# Side-chain swaps in a minibinder against a bacterial four helix bundle protein

The target was a bacterial four helix bundle protein: MPPYDITERTFEFAVQIVDLCVRRGERPGAPRRISDQLLKAGTSIGANVEEGQAGQSRADFISKNAIALKEARETAYWLRLLKRTLLVGSSEVETLLAEAEELKRILGAIVCRAKENA

The starting minibinder was: MRRLRILAVLDYRGLLYRYAIPVEVPDDPNLTDDELKERIAREYIESFPGIVSAEVIDDEDYQ

The predicted pose of the binder on its target:
């Protein structure tokens, strides 16, 4: 099985987040406000991963992927909130939440392996 | 100091992930270019759990 490119996996996640938020953003009030936050955090993961890969220093790679990890944590928060409060199609939100949790784990692992041994 | 890029494949919980880390390393006058890169790759694999392969290239060749 070919390896996942982390940039491609986070980009595909962003596409799925945009797709969800467009549908949910059509309902005013809390659905739209939560969708705005989810959209910002969920699309920022891949953007920061790509910036880290494009960087020329180890420190910049670590910094950008740590920001991506922070955004993945926030994304998972908004997805959990949406799951509990807004009665969205639960399988769709559950799938994205599982992916956000996986992205948290793999980005943490990559950051750890980018740091120098002490 | 040389700028290199480690192209790593990580096995994380049964799935393979590819990423690339920029690194700076000192020259070693006792090694050829290929020998230096092979040493860095081997050390990376040995230093971190789950790294199933690593290739080292010049950073200028990364794209």
């Amino acid at each position: 099985m070919p390896p996942y490119d982390i940039t491609e996996r986070t980009f595909e996640f962003a596409v799925q987040i945009v797709d969800l938020c467009v549908r949910r953003g059509e309902r005013p009030g809390a659905p739209r406000r939560i969708s705005d936050q989810l959209l910002k955090a969920g699309t920022s993961i891949g953007a920061n991963v790509e910036e880290g890969q494009a960087g020329q220093s180890r420190a910049d790679f670590i910094s950008k992927n740590a920001i991506a990890l922070k955004e993945a944590r926030e994304t998972a928060y908004w997805l959990r909130l949406l799951k509990r409060t807004l009665l969205v199609g639960s399988s769709e939100v559950e799938t994205l939440l599982a992916e956000a949790e996986e992205l948290k784990r793999i980005l943490g692992a990559i950051v750890c392996r980018a740091k120098e041994n002490a | 100091m040389r700028r290199l890029r480690i192209l790593a494949v990580l096995d994380y919980r049964g799935l393979l992930y590819r990423y690339a880390i920029p690194v700076e390393v000192p020259d070693d006058p006792n090694l050829t270019d290929d020998e230096l890169k092979e040493r860095i790759a081997r050390e990376y694999i040995e230093s971190f759990p789950g790294i199933v392969s690593a290739e080292v290239i010049d950073d200028e060749d990364y794209q």

All structures and binding effects described here were predicted by computation, not measured at the bench.

## 1. Mutant Y17N

Y17N on the target: probable impairment, and a large one. In the parent, Tyr17 on the binder's second strand lay against target Tyr4, Arg9 and Ile106 and hydrogen-bonded to Arg9 and Glu102. Asparagine kept only the Arg9 bond and the Ile106 contact, and binder Leu10, Tyr12 and Arg13 also lost packing. A short amide apparently could not replace the ring's surface and reach.

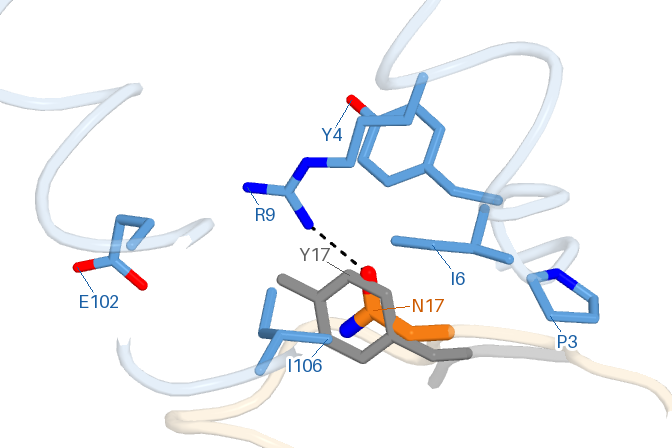
Y17N, with the old side chain gray, the new one orange, and target residues including Tyr4, Arg9, Glu102 and Ile106 blue. In every panel, a dashed line is a polar contact in that particular model; the description keeps to bonds found in a majority of the models.

## 2. Mutant R18I

R18I made predicted binding much weaker. Arg18, also on the binder's second strand, paired its backbone with those of target Tyr4 and Ile6. Isoleucine picked up packing against target Pro3 and Asp5 but dropped the Ile6 hydrogen bond, suggesting that the new contacts were a poor trade for full backbone pairing.

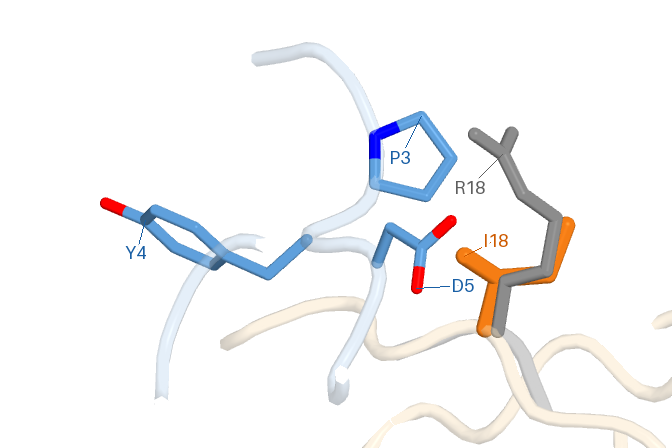
R18I beside target Pro3, Tyr4 and Asp5.

## 3. Mutant Y44F

Due to Y44F, the modelled interaction was badly undermined. Tyr44, in the binder's first helix, rested on target Arg113 and hydrogen-bonded to its backbone. Phenylalanine lacks only the hydroxyl, which points to that bond as an anchor. The mutant could not be placed reliably on the target, so its own contacts were unknown.

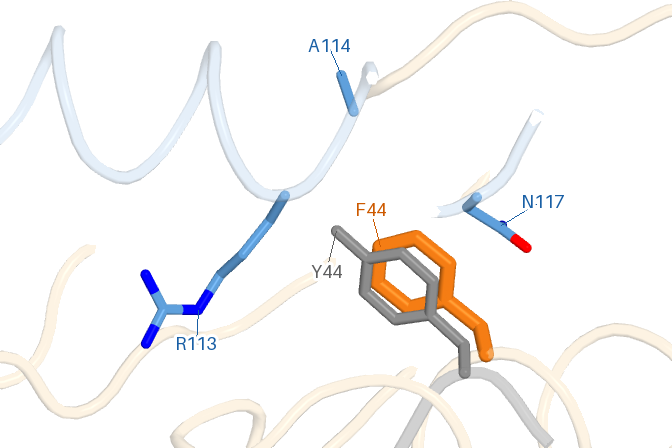
Y44F near target Arg113, Ala114 and Asn117.

## 4. Mutant R18D

R18D on the target: a probable large impairment. Aspartate touched target Pro3 and kept the backbone bond to Tyr4 but, like isoleucine, lost the one to Ile6. Binder Ser47 also lost its hydrogen bond to target Asn117. A negative charge near target Asp5 may have hurt, though incomplete backbone pairing would account for both swaps at this position.

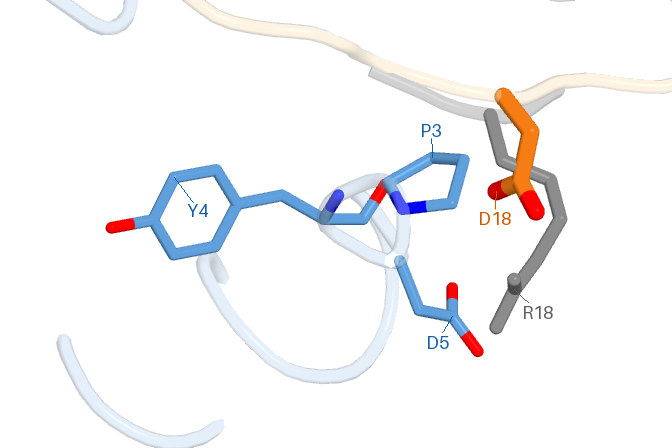
R18D with target Pro3, Tyr4 and Asp5.

## 5. Mutant Y12W

Y12W made computed binding far weaker. Tyr12, on the binder's first strand, covered Arg105, Ile106 and Ala109 along a target helix. Tryptophan kept the last two but exchanged Arg105 for Arg113, while binder Arg3 stopped packing against target Gln56. The bulkier indole probably could not settle where the single ring had.

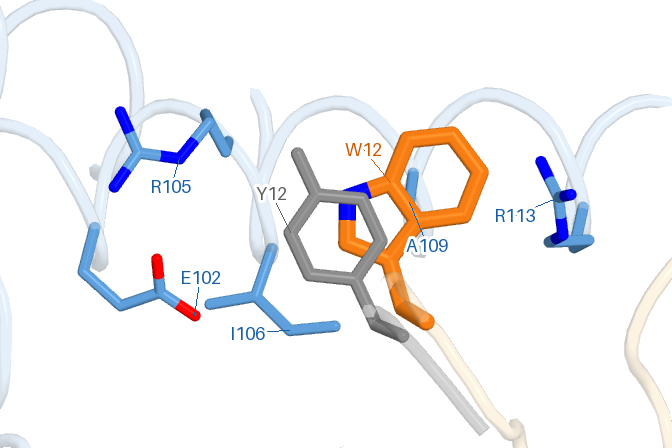
Y12W against target Arg105, Ile106, Ala109 and Arg113.

## 6. Mutant Y19S

Due to Y19S, the predicted interaction was severely undermined. Tyr19, midway along the binder's second strand, sat against target Ile110. With serine, no dependable model of the complex emerged. Such a small polar side chain would plausibly leave that hydrophobic spot uncovered.

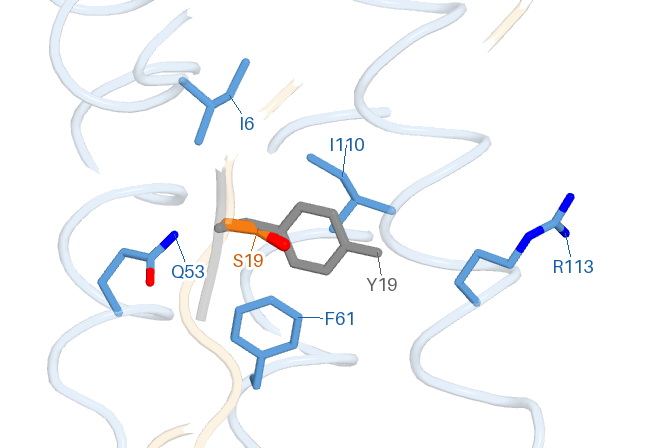
Y19S among target Ile6, Gln53, Phe61, Ile110 and Arg113.

## 7. Mutant L10I

L10I on the target: probable impairment, by a wide margin. Leu10 on the binder's first strand leaned on target Arg113, and so did isoleucine. The only contact lost was the hydrogen bond from binder Ser47 to target Asn117. Branching closer to the backbone may have altered the fit, but the contacts did not really explain so large a drop.

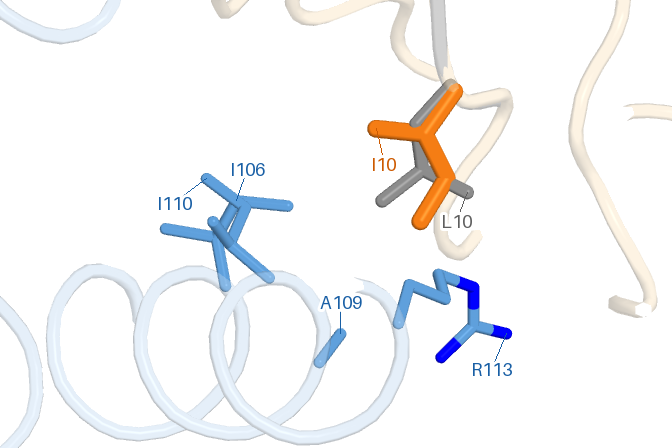
L10I facing target Ile106, Ala109, Ile110 and Arg113.

## 8. Mutant L16I

L16I made predicted binding much weaker. At this second-strand position, both residues touched target Pro3 and paired backbones with target Tyr4. However, binder Val9 came off Pro3 and binder Tyr17 lost its bond to target Glu102, although binder Pro22 gained a backbone bond to target Arg58. The beta-branched side chain may have disturbed its neighbors.

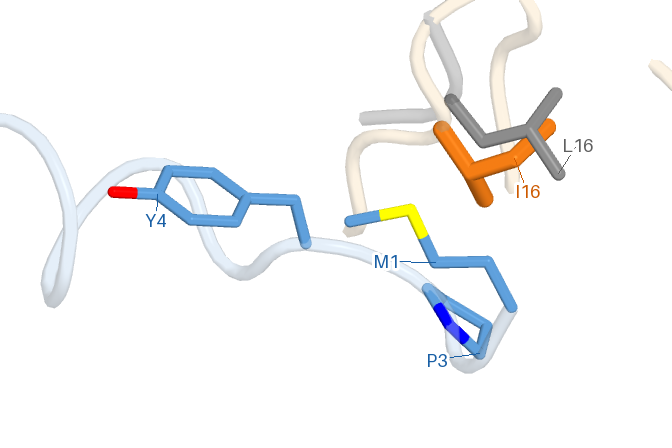
L16I beside target Met1, Pro3 and Tyr4.

## 9. Mutant P22G

With P22G, the modelled interaction was about as strong as before. Pro22, late in the binder's second strand, nestled against target Gln56, Ser57 and Phe61. Glycine gave that up and formed a backbone hydrogen bond with target Arg58.

Elsewhere, binder Arg18 gained packing and a salt bridge with target Asp5, binder Tyr19 reached target Phe61, and binder Tyr17 stopped packing against target Arg9. Gains and losses seemingly cancelled, and the starting design remained the parent.

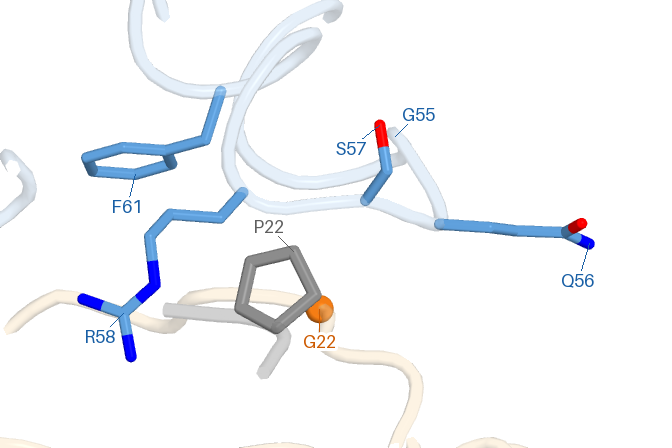
P22G near target Gln56, Ser57, Arg58 and Phe61.

## 10. Mutant F48E

F48E on the target: a probable severe impairment. Phe48, in a binder loop, lay against target Arg113. Glutamate might look like a natural partner for arginine, yet the mutant had no trustworthy bound arrangement. The likely reading is that this site needed a broad ring against the arginine more than an opposite charge.

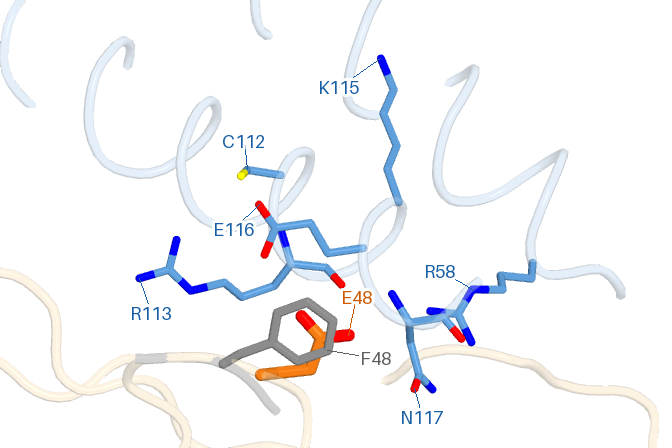
F48E near target Cys112, Arg113, Lys115 and Asn117.

## 11. Mutant I21M

I21M made predicted binding stronger, and this mutant became the parent. Ile21 on the binder's second strand contacted target Phe61 and Ala114, and methionine kept both while adding Arg58. Its flexible, unbranched chain probably fitted better between those residues.

Binder Arg18 also gained packing and a salt bridge with target Asp5, and binder Tyr19 met target Phe61, though these changes had accompanied P22G with no net benefit. In exchange, binder Val23 left target Arg58 and binder Ser47 lost its bond to target Asn117.

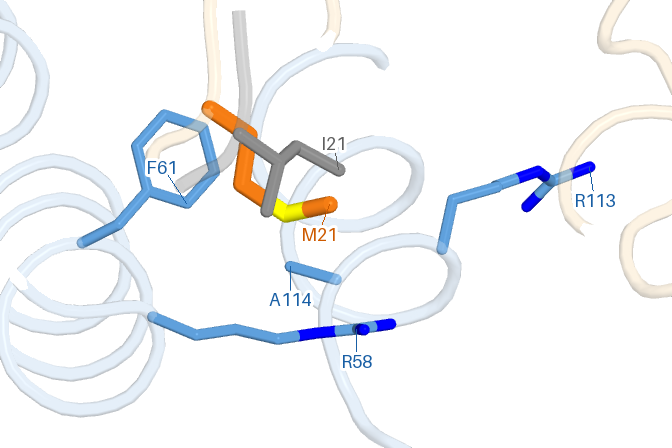
I21M among target Arg58, Phe61, Arg113 and Ala114.

## 12. Mutant L16N

Due to L16N, the computed interaction was undermined relative to the I21M parent. Asparagine preserved the binder's contact with target Pro3 and its backbone bond to target Tyr4, so the contacts offered no explanation. A polar amide may simply be a poorer partner than leucine for a proline ring.

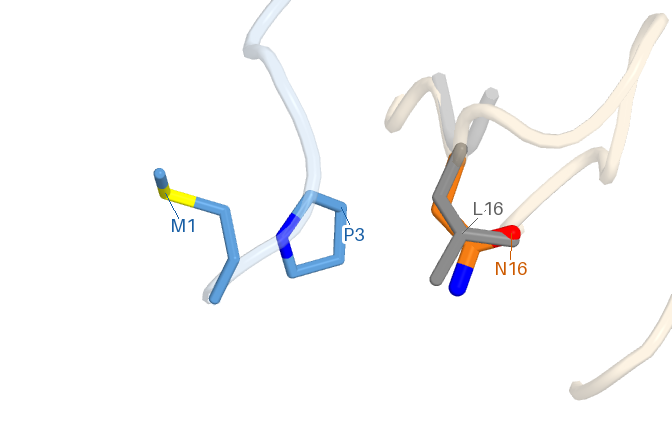
L16N beside target Met1 and Pro3.

## 13. Mutant R3T

R3T on the target: probable improvement. In the parent, Arg3 on the binder's first strand only rested against target Gln56. Threonine held that contact and added a hydrogen bond to the Gln56 backbone. Binder Ala20, Pro22 and Glu24 also gained packing against target Gln53, Gly55 and Ser57, respectively.

A short hydroxyl-bearing side chain seemingly let this end of the sheet sit more snugly on the target loop. The swap was carried forward, making I21M+R3T the parent.

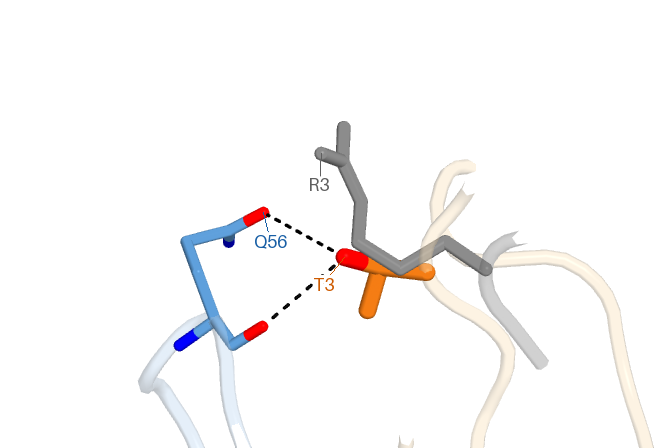
R3T next to target Gln56.

## 14. Mutant M21I

M21I made predicted binding far weaker. Back at binder position 21, isoleucine touched the same target residues as methionine: Arg58, Phe61 and Ala114. But binder Thr3 lost its bond to target Gln56, and binder Ala20 and Pro22 came off target Gln53 and Gly55. Merely reaching Arg58 was evidently not enough, and methionine's shape may have helped seat the surrounding sheet.

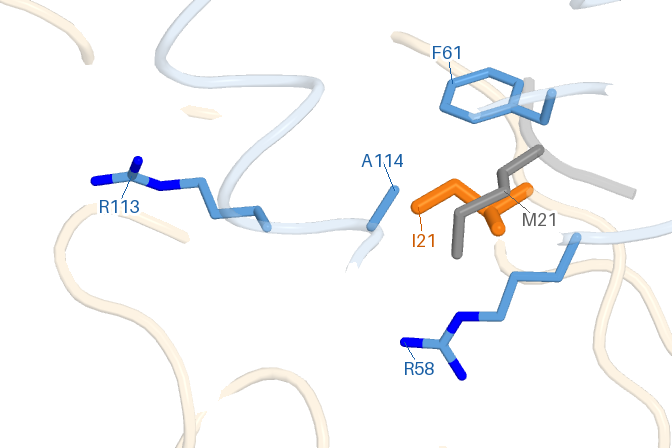
M21I with target Arg58, Phe61, Arg113 and Ala114.

## 15. Mutant L10Q

Due to L10Q, the modelled interaction was heavily undermined. Binder Leu10 had packed against target Arg113, whereas the glutamine mutant gave no reliable complex to inspect. Taken with L10I, this suggested that the position depended on both leucine's nonpolar character and its shape.

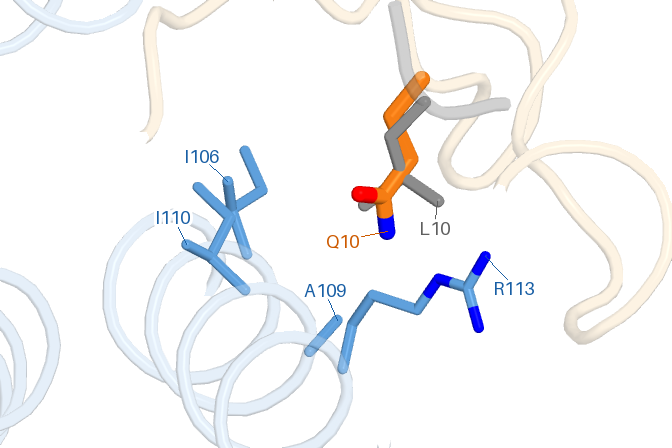
L10Q facing target Ile106, Ala109, Ile110 and Arg113.

## 16. Mutant D59Q

D59Q on the target: probable impairment. Asp59, in a loop near the binder's C-terminus, only grazed target Gln56, and glutamine formed a hydrogen bond to it. Meanwhile, binder Thr3 lost its own bond to Gln56, and binder Ala20 and Pro22 parted from target Gln53 and Gly55. The new bond apparently came at the expense of a better arrangement.

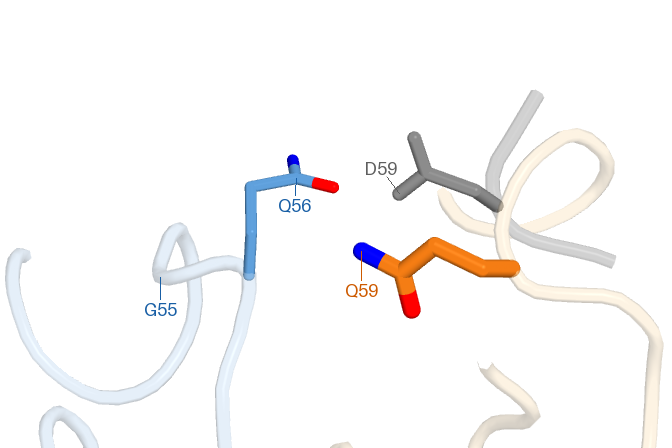
D59Q near target Gly55 and Gln56.

## 17. Mutant M21L

M21L made computed binding much weaker. Leucine still reached target Arg58, Phe61 and Ala114, but binder Thr3, Ala20 and Pro22 suffered the same losses as with M21I. Two branched replacements giving the same pattern supported the idea that methionine's slender chain mattered beyond its hydrophobicity.

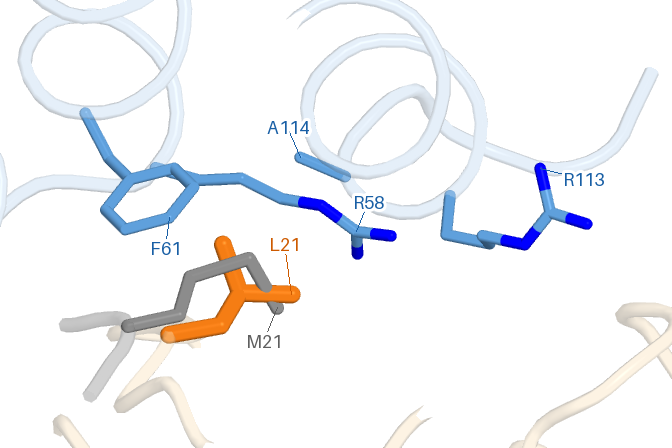
M21L among target Arg58, Phe61, Arg113 and Ala114.

## 18. Mutant L16V

Due to L16V, the predicted interaction was greatly undermined. Valine kept leucine's contacts with target Pro3 and Tyr4, and binder Arg18 gained one with Pro3. However, binder Val9 lost Pro3, as it had with L16I, and binder Ala20 and Pro22 lost target Gln53 and Gly55. Both beta-branched swaps cost more than asparagine did, albeit in different parents, hinting that shape counted heavily here.

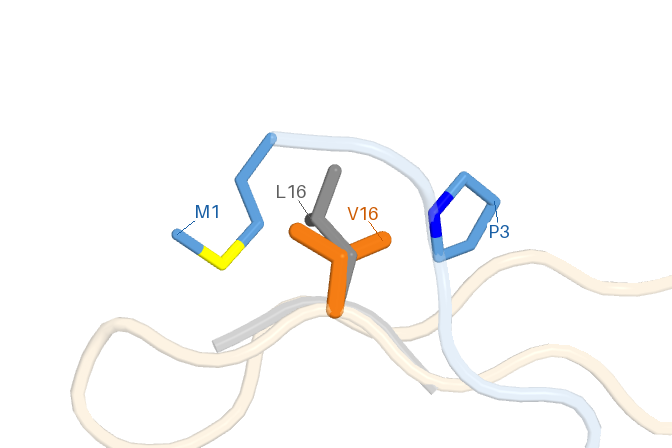
L16V beside target Met1 and Pro3.

## What this target wants from a binder

The best design was R3T+I21M, predicted to bind far better than the start: MRTLRILAVLDYRGLLYRYAMPVEVPDDPNLTDDELKERIAREYIESFPGIVSAEVIDDEDYQ

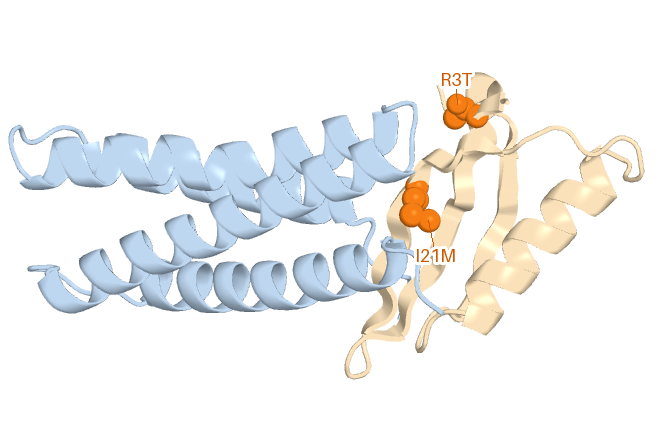
The whole final complex, with the target pale blue, the binder pale orange, and the R3T and I21M side chains as orange spheres.

The predictions favored a second strand that paired its backbone with target Tyr4 and Ile6. Along that binder strand, they preferred leucine at 16 against target Pro3, tyrosine at 17 to reach target Arg9 and Glu102, arginine at 18 beside target Asp5, and tyrosine at 19 over target Ile110 and Phe61. On the target helix, they favored surrounding Arg113 with binder Leu10, Phe48 and Tyr44, hydroxyl included, and covering Arg105, Ile106 and Ala109 with binder Tyr12.

The predicted gains came from flexible, unbranched methionine at binder position 21 and small, hydrogen-bonding threonine at 3, while position 22 tolerated glycine. The models argued against branched side chains at 21, beta-branched or polar ones at 10 and 16, and isoleucine or aspartate at 18. They also disfavored tryptophan at 12, glutamine at 59, and trading the rings at 17, 19 or 48 for smaller polar or charged groups.